The target is ferrous iron transport protein A from an Acholeplasmataceae bacterium.

Target sequence: MRRIVLPKDKKVEDCFYIENDKVITLNNLKKNQIAKVLKIDIPSSTLRRRLLDMGLTKNTEVMVVNVAPFGSPITIKLRDYQLSVRKKDLENVIVEVIS

Starting binder sequence: DEEVEEEVRKLLKEALKKRKNVTIYFVIKNKNGDEALFKIEFDYKEKTLDPYFIDFDGKDGRILRLFKRYFRRFFRRILRIFRRLLRQ

The predicted pose of the binder on its target:
């Protein structure tokens, strides 16, 4: 006879909430918005490594300071420096908008 | 949760109209600062939705299991919305 363990889901789930509208990809971050990097969701190790080497690591704050005509490249500020990055290379960098 | 479900409905309806794939990201949080990142991928050619767990920022695996259970229930509701959209 298996012992039945009562689920805690009713009480614990009342403490959860789900968000979608602030969780976007970095390529969609608008000028002057500030976001926190959550994850680089890329299976390829080459691009992922390059983005990590650029400083796009978990919990790093990033701001878009300029968007070129036609929408790419974009200039992002993070840590103590700015980078010009193709919008395409940021489409799998998951961020949470904090401003 | 109804606001998030409606936003997902709008995104899926637009993706169907434009005949394109879409990926939708979600964060589940609790009051203690635990966070889990999930996504739903829509494939236009196959007309499928697939949920994925991406990452958990926390130390308690029990909380992650509860977040995954919560997201599964949410995804089932999204699936019902999606099936209705396909019939239109």
């Amino acid at each position: 006879m298996r012992r039945i363990v009562l689920p805690k889901d009713k009480k614990v789930e009342d403490c959860f909430y789900i968000e979608n509208d602030k969780v976007i990809t970095l390529n969609n971050l608008k000028k002057n918005q500030i976001a926190k990097v959550l994850k680089i969701d890329i299976p390829s190790s080459t691009l992922r490594r390059r983005l990590l080497d650029m400083g796009l690591t978990k919990n790093t704050e990033v701001m878009v300071v300029n968007v070129a005509p036609f929408g790419s490249p974009i200039t992002i500020k993070l840590r103590d420096y700015q980078l010009s990055v193709r919008k395409k290379d940021l489409e799998n960098v998951i961020v949470e908008v904090i401003s | 949760d109804e606001e998030v479900e409606e936003e997902v409905r709008k995104l899926l309806k637009e993706a169907l109209k434009k005949r394109k794939n879409v990926t939708i990201y979600f964060v589940i949080k609790n009051k203690n600062g635990d966070e889990a990142l999930f996504k739903i991928e829509f494939d236009y050619k196959e007309k499928t939705l697939d949920p994925y767990f991406i990452d958990f920022d926390g130390k308690d695996g029990r909380i992650l299991r509860l977040f995954k259970r919560y997201f599964r229930r949410f995804f089932r509701r999204i699936l019902r919305i999606f099936r209705r959209l396909l019939r239109q």

However plausible they look, the structures and binding effects described here are computed predictions, not measurements.

Round 1 makes the binder swaps Val4Leu/Arg69Leu. Val4, in the first helix, rests on target Ile18, and Arg69, in the second, grazes target Glu13. The pair is predicted to be neutral, so the starting sequence remains the working design. Leu4 reaches target Asn20 as well as Ile18, while Leu69 has no steady partner, apparently an exchange of little consequence.

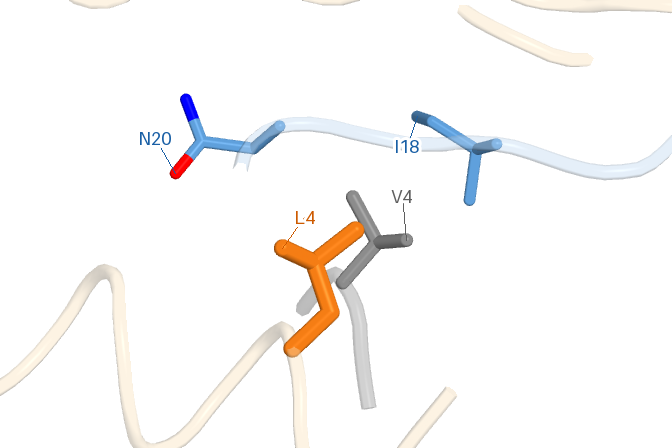
Val4Leu beside target Ile18 and Asn20, with the old side chain gray, the new one orange and target residues blue. The close-ups each come from a single predicted structure, whose polar contacts are dashed; a bond that most other predictions lack is treated as absent in the text.

Round 2 tries Glu7Asn/Lys29Arg. Glu7, in the first helix, brushes target Asn20. Lys29, on the first strand, pairs its backbone with target Tyr17 and forms salt bridges to Glu19 and Glu96. Predicted affinity increases greatly, and this becomes the working design. Arg29 keeps the Tyr17 and Glu96 links, gives up Glu19 and sits near target Lys36, while Asn7 brushes Asn20 and Asp21. Elsewhere, binder Ile54 gains target Ile94 and binder Asp55 bridges to target Lys39, though binder Tyr25 loses its hydrogen bonds. A close approach between binder Glu35 and target Glu96 also disappears. Better charge balance may contribute, but neither swap can be credited alone.

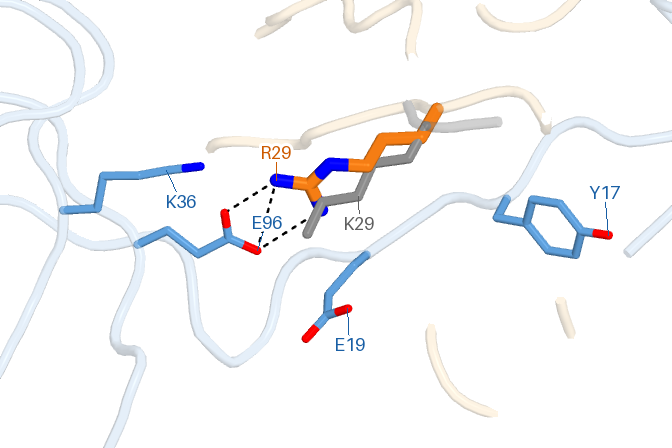
Lys29Arg with target Tyr17, Glu19, Lys36 and Glu96.

Round 3 tests Lys39Asn/Phe67Tyr. Binder Lys39, on the second strand, forms a salt bridge with target Asp41, and Phe67, in the second helix, lies against target Phe16. The variant is a much poorer predicted binder and has no reliable bound position. Asparagine cannot supply the positive charge, and tyrosine brings a hydroxyl to a nonpolar contact, so either could contribute.

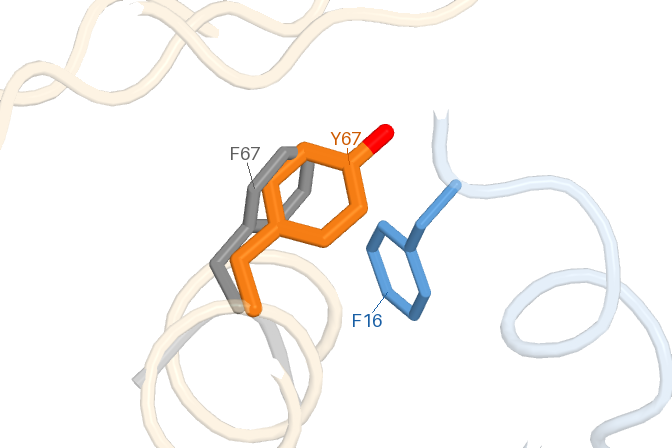
Phe67Tyr, overlaid on the earlier pose, beside target Phe16.

Round 4 brings Leu11Val/Asp57Glu. Leu11, in the first helix, just reaches target Asn20, while Asp57, on the third strand, pairs with target Lys58. Predicted affinity decreases sharply, and the binder's placement becomes uncertain. Since the charge is conserved, the cause may be glutamate's extra length or valine's weaker preference for helices.

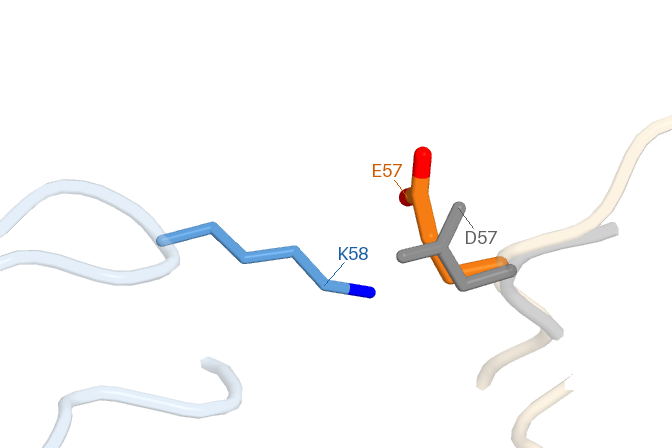
Asp57Glu, overlaid on the earlier pose, beside target Lys58.

In round 5 the swaps are Tyr25Met/Arg73Val. Tyr25, on the first strand, covers target Val23, Thr25 and Ile94, whereas Arg73, in the second helix, has no steady partner. The change is predicted to weaken binding greatly, and no dependable complex emerges. Flexible methionine may cover this surface less well than a flat ring, and valine may unsettle the helix.

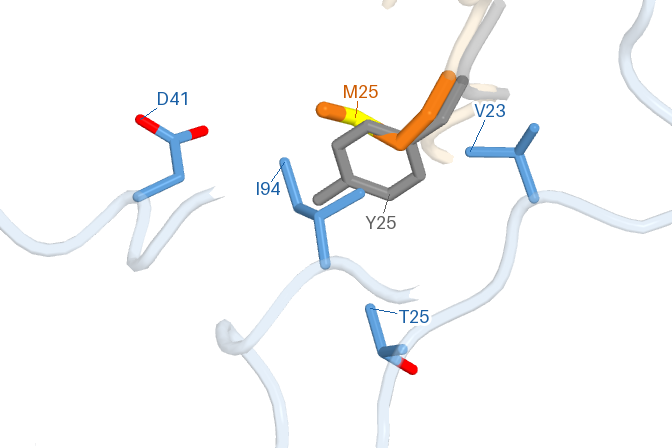
Tyr25Met, overlaid on the earlier pose, with target Val23, Thr25, Asp41 and Ile94.

Round 6 introduces Asn30Tyr/Tyr70Met. Asn30, on the first strand, touches target Phe16, and Tyr70, in the second helix, spans Phe16 and Ile18. The modelled interface deteriorates severely. Tyr30 meets target Cys15 instead, Met70 keeps only Phe16, and binder Lys31 loses target Tyr17. Thinner coverage of the target's two hydrophobic side chains is a likely reason.

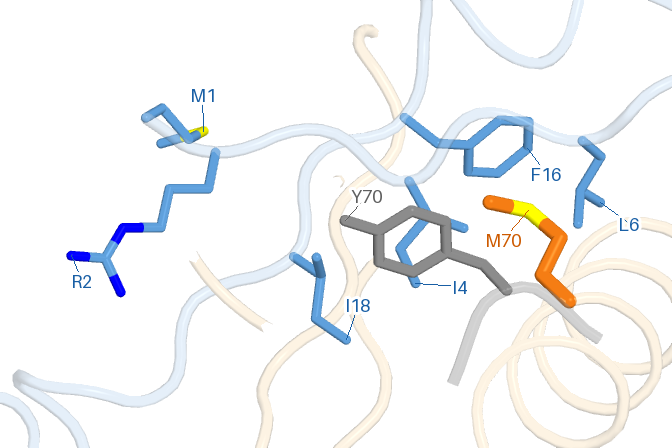
Tyr70Met with target residues including Phe16 and Ile18.

Round 7 combines Asp1Thr/Lys39Pro. The binder's terminal Asp1 skims target Ile18, and its Lys39 pairs with target Asp41. This is predicted to be strongly deleterious, leaving no well-defined pose. Proline removes both the charge and a backbone hydrogen-bond donor, so it could damage the binder's sheet as well as the salt bridge.

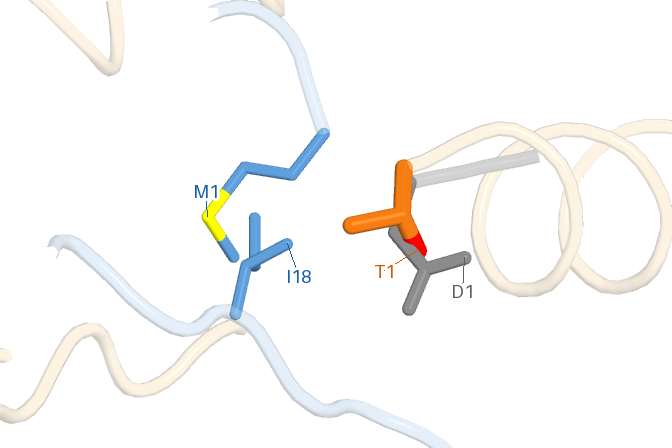
Asp1Thr, overlaid on the earlier pose, with target Met1 and Ile18.

Round 8 makes Ile28Trp/Tyr70Trp. Both original residues contact target Phe16 and Ile18, one from the first strand and one from the second helix. Predicted affinity decreases steeply, and the binder cannot be placed with confidence. Two tryptophans probably overfill the space around the same target side chains.

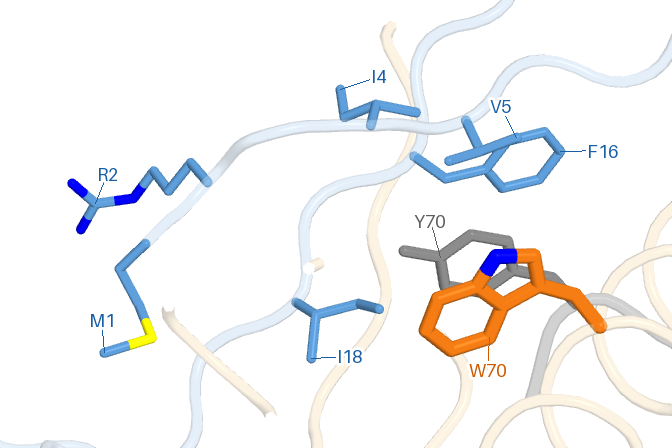
Tyr70Trp with target residues including Ile4, Phe16 and Ile18.

Round 9 tries Val4Met/Val27Trp. Val4 touches target Ile18 and Asn20. Val27, on the first strand, pairs its backbone with target Glu19 and leans on Val23. The result is a far poorer predicted binder whose contacts are unresolved. A bulky indole might prevent the close approach that strand pairing requires, although methionine's share is unknown.

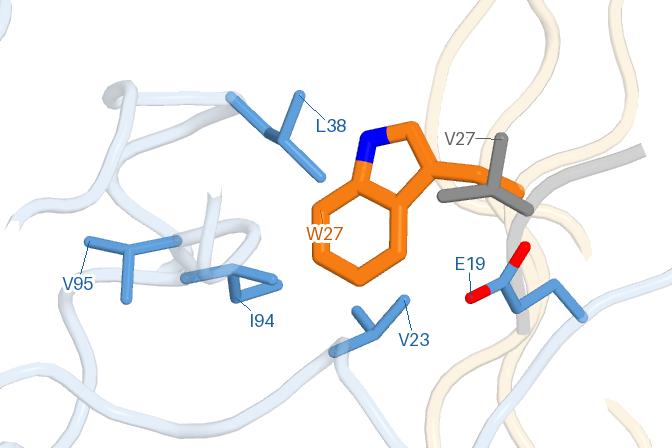
Val27Trp, overlaid on the earlier pose, with target Glu19, Val23, Leu38, Ile94 and Val95.

Round 10 tests Leu11Trp/Tyr25Trp. Leu11 grazes target Asn20, and Tyr25 lies across target Val23, Thr25 and Ile94. The modelled interface deteriorates greatly. Trp11 finds no lasting contact, and Trp25 keeps Val23 and Ile94 but not Thr25. Binder Ile54 moves from target Ile94 to target Lys39, and binder Arg29 gains a bridge to target Glu19. The larger ring may disturb packing around Ile94, though these modest shifts hardly explain so large a drop.

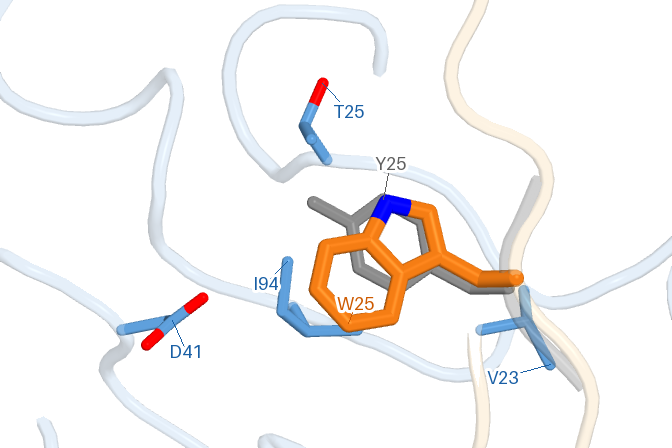
Tyr25Trp with target Val23, Thr25, Asp41 and Ile94.

Round 11 pairs Ile28Tyr/Phe74Trp. Ile28 sits against target Phe16 and Ile18, and Phe74, in the second helix, also meets Ile18. The swaps are predicted to weaken binding severely, with no trustworthy pose. As in round 8, both side chains grow around Ile18, which suggests crowding.

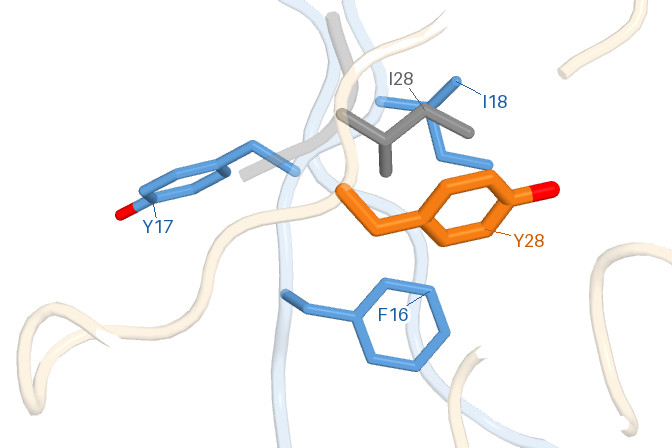
Ile28Tyr with target Phe16, Tyr17 and Ile18.

Round 12 applies Arg29Lys/Lys39His. Arg29 holds the backbone of target Tyr17 and the carboxylate of Glu96, while binder Lys39 pairs with target Asp41. Predicted affinity decreases greatly, and the bound arrangement is uncertain. Histidine is shorter than lysine and mostly uncharged, so it probably serves Asp41 poorly. That second swap leaves the cost of restoring Lys29 unknown.

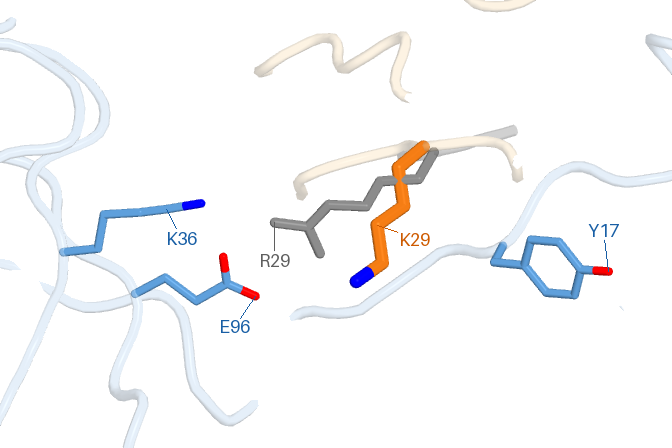
Arg29Lys, overlaid on the earlier pose, with target Tyr17, Lys36 and Glu96.

Round 13 alters the first strand with Phe26Tyr/Arg29Gln. Phe26 rests on target Ile18 and Asn20, and Arg29 engages target Tyr17 and Glu96. The combination is predicted to be highly deleterious and yields no reliable complex. Glutamine could keep the backbone pairing but not the salt bridge, and the added hydroxyl may be hard to bury beside Ile18.

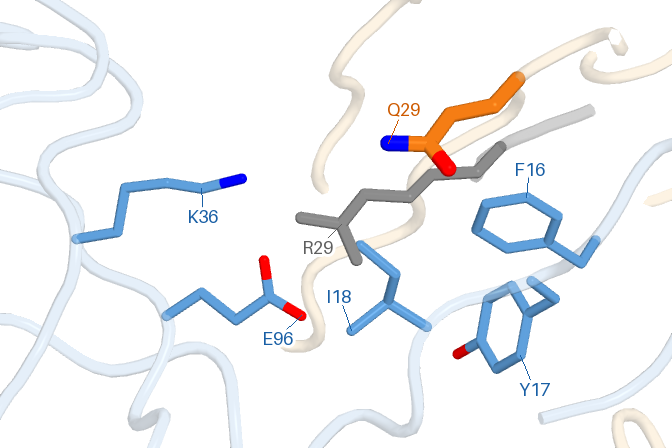
Arg29Gln with target residues including Tyr17, Lys36 and Glu96.

Round 14 makes Asp55Leu/Leu66Ile. Asp55, on the third strand, bridges to target Lys39, and Leu66, in the second helix, touches target Phe16. This is a much poorer predicted binder, without a settled position on the target. Losing the charge pair may be responsible, as may fitting a beta-branched residue into the helix beside Phe16.

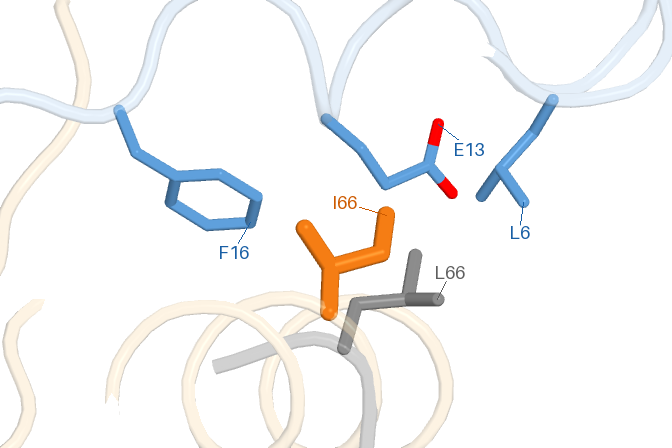
Leu66Ile, overlaid on the earlier pose, with target Leu6, Glu13 and Phe16.

Round 15 tries Leu11Glu/Ile28Leu. Leu11 lightly touches target Asn20, and Ile28 contacts target Phe16 and Ile18. Predicted affinity decreases. Glu11 still only grazes Asn20, while Leu28 keeps Ile18 but loses Phe16, and binder Phe71 comes onto Ile18. Leucine matches isoleucine in size, so shape may matter at position 28, although the new charge at 11 could also have a cost.

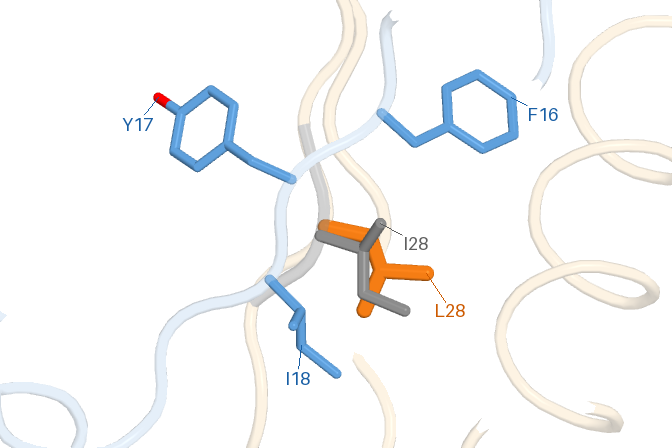
Ile28Leu with target Phe16, Tyr17 and Ile18.

Round 16 tests Asn30Ala/Phe67Tyr, at two positions that touch target Phe16. The swaps are predicted to weaken binding. Both new residues retain Phe16, binder Arg29 gains target Glu19 and binder Phe71 gains target Ile18, so the contacts do not explain the decline. Tyr67 does allow a defined pose here, which hints that Lys39Asn contributed to losing it in round 3.

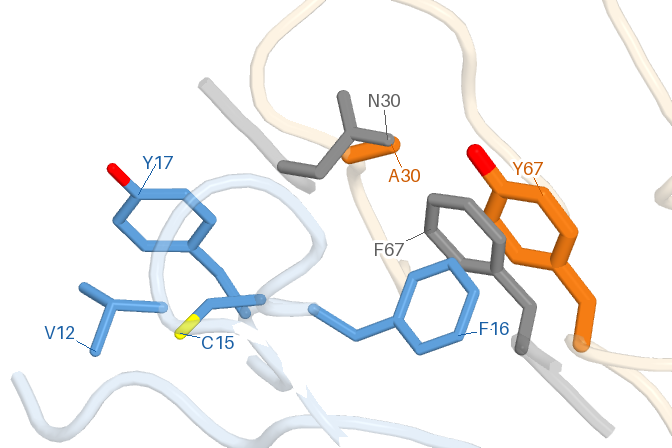
Asn30Ala/Phe67Tyr with target Val12, Cys15, Phe16 and Tyr17.

Round 17 introduces Ile24Glu/Ile54Leu. Ile24, on the first strand, skims target Asn20, and Ile54, on the third, rests on target Ile94. The pair is predicted to be beneficial and joins the working design. Glu24 hydrogen-bonds to Asn20, and Leu54 lies against target Lys39 and Asp41. Binder Tyr25 leaves target Thr25 but recovers its hydrogen bonds to Asn20 and Asp41, and binder Leu66 gains target Val12. A polar partner for the Asn20 amide plausibly helps, but its effect cannot be separated from the repacking at 54.

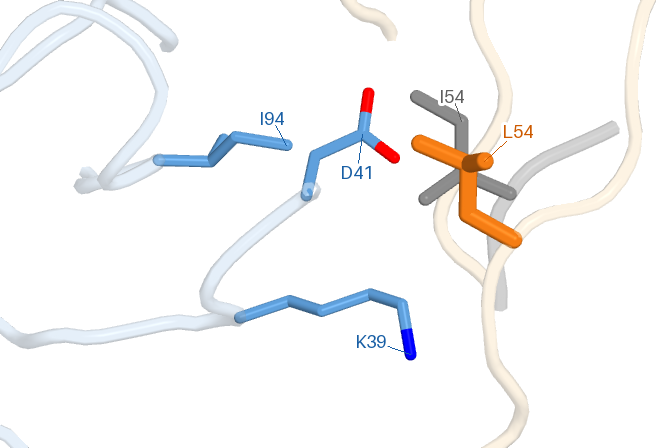
Ile54Leu with target Lys39, Asp41 and Ile94.

Round 18 makes Asp57Lys/Phe67Trp. Asp57 forms a salt bridge with target Lys58, and Phe67 lies on target Phe16. Predicted affinity decreases sharply. The binder shifts, putting Lys57 against target Arg2 and Trp67 against target Asn20, while binder Tyr25 loses its hydrogen bonds and binder Val4 leaves target Ile18. Repulsion from Lys58 and excess bulk at Phe16 could each drive the move.

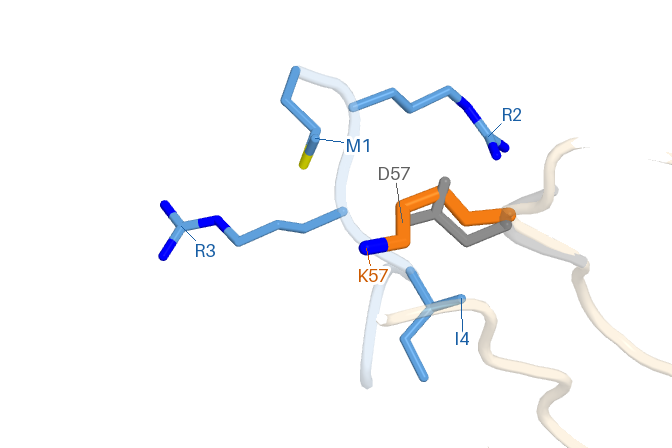
Asp57Lys, with the old binder overlaid on the new pose, near target Met1, Arg2, Arg3 and Ile4.

Round 19 changes the third strand with Leu54Trp/Asp55Glu. Leu54 touches target Lys39 and Asp41, and Asp55 now pairs with target Lys58. The modelled interface deteriorates greatly. Trp54 keeps the same partners, but Glu55 turns to target Lys39. Binder Leu37 loses target Ile94, binder Asp57 no longer lies against Lys58, and binder Tyr25 loses its backbone bond to target Asn20. The larger side chains may push neighboring parts of the sheet away from the target.

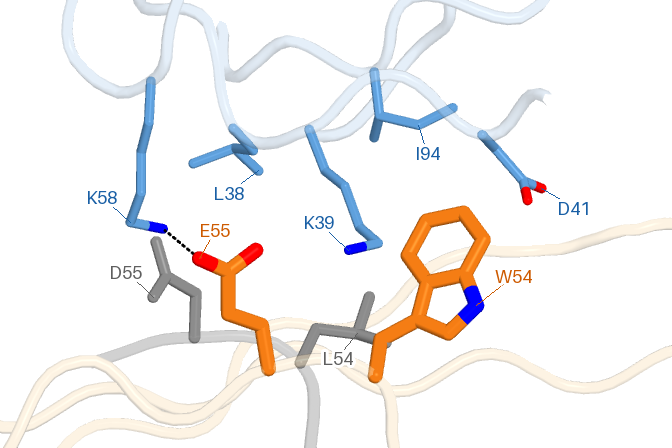
Leu54Trp/Asp55Glu with target Leu38, Lys39, Asp41, Lys58 and Ile94.

The best design is the one from round 17, carrying Glu7Asn/Ile24Glu/Lys29Arg/Ile54Leu. It is a far better predicted binder than the starting sequence, and its interface is modelled with confidence.

Final binder sequence: DEEVEENVRKLLKEALKKRKNVTEYFVIRNKNGDEALFKIEFDYKEKTLDPYFLDFDGKDGRILRLFKRYFRRFFRRILRIFRRLLRQ

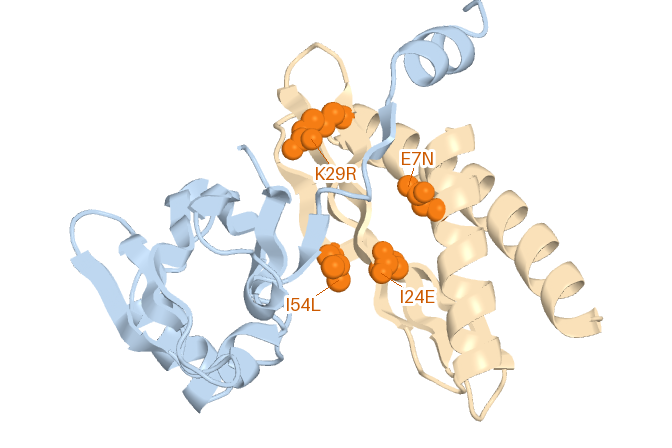
The whole final complex, with the target pale blue, the binder pale orange and side chains that differ from the start as orange spheres.

The predictions favor a binder that lays a strand along target Tyr17 to Asn20, held by backbone hydrogen bonds from binder positions 25, 27 and 29. On that strand they favor tyrosine at 25, whose ring covers target Val23 and Ile94 while its hydroxyl reaches Asp41, a compact valine at 27 and isoleucine at 28. Target Phe16 and Ile18 call for a close-fitting hydrophobic surround, supplied here mainly by binder Val4, Phe26, Ile28, Leu66, Phe67, Tyr70, Phe71 and Phe74. Binder leucines at 37 and 54 cover the neighboring target strands.

Around this core, the favored design matches polar partners: binder Glu24 with target Asn20, binder Arg29 with target Glu96, binder Lys39 with target Asp41, and binder Asp55 and Asp57 with target Lys58. Every variant that replaces binder Lys39 lacks a reliable pose. The predictions argue against removing or reversing the salt-bridging charges on the sheet, and against extra bulk, since every variant that adds a tryptophan is a far poorer predicted binder. All swaps come in pairs, so these preferences at individual positions remain inferences.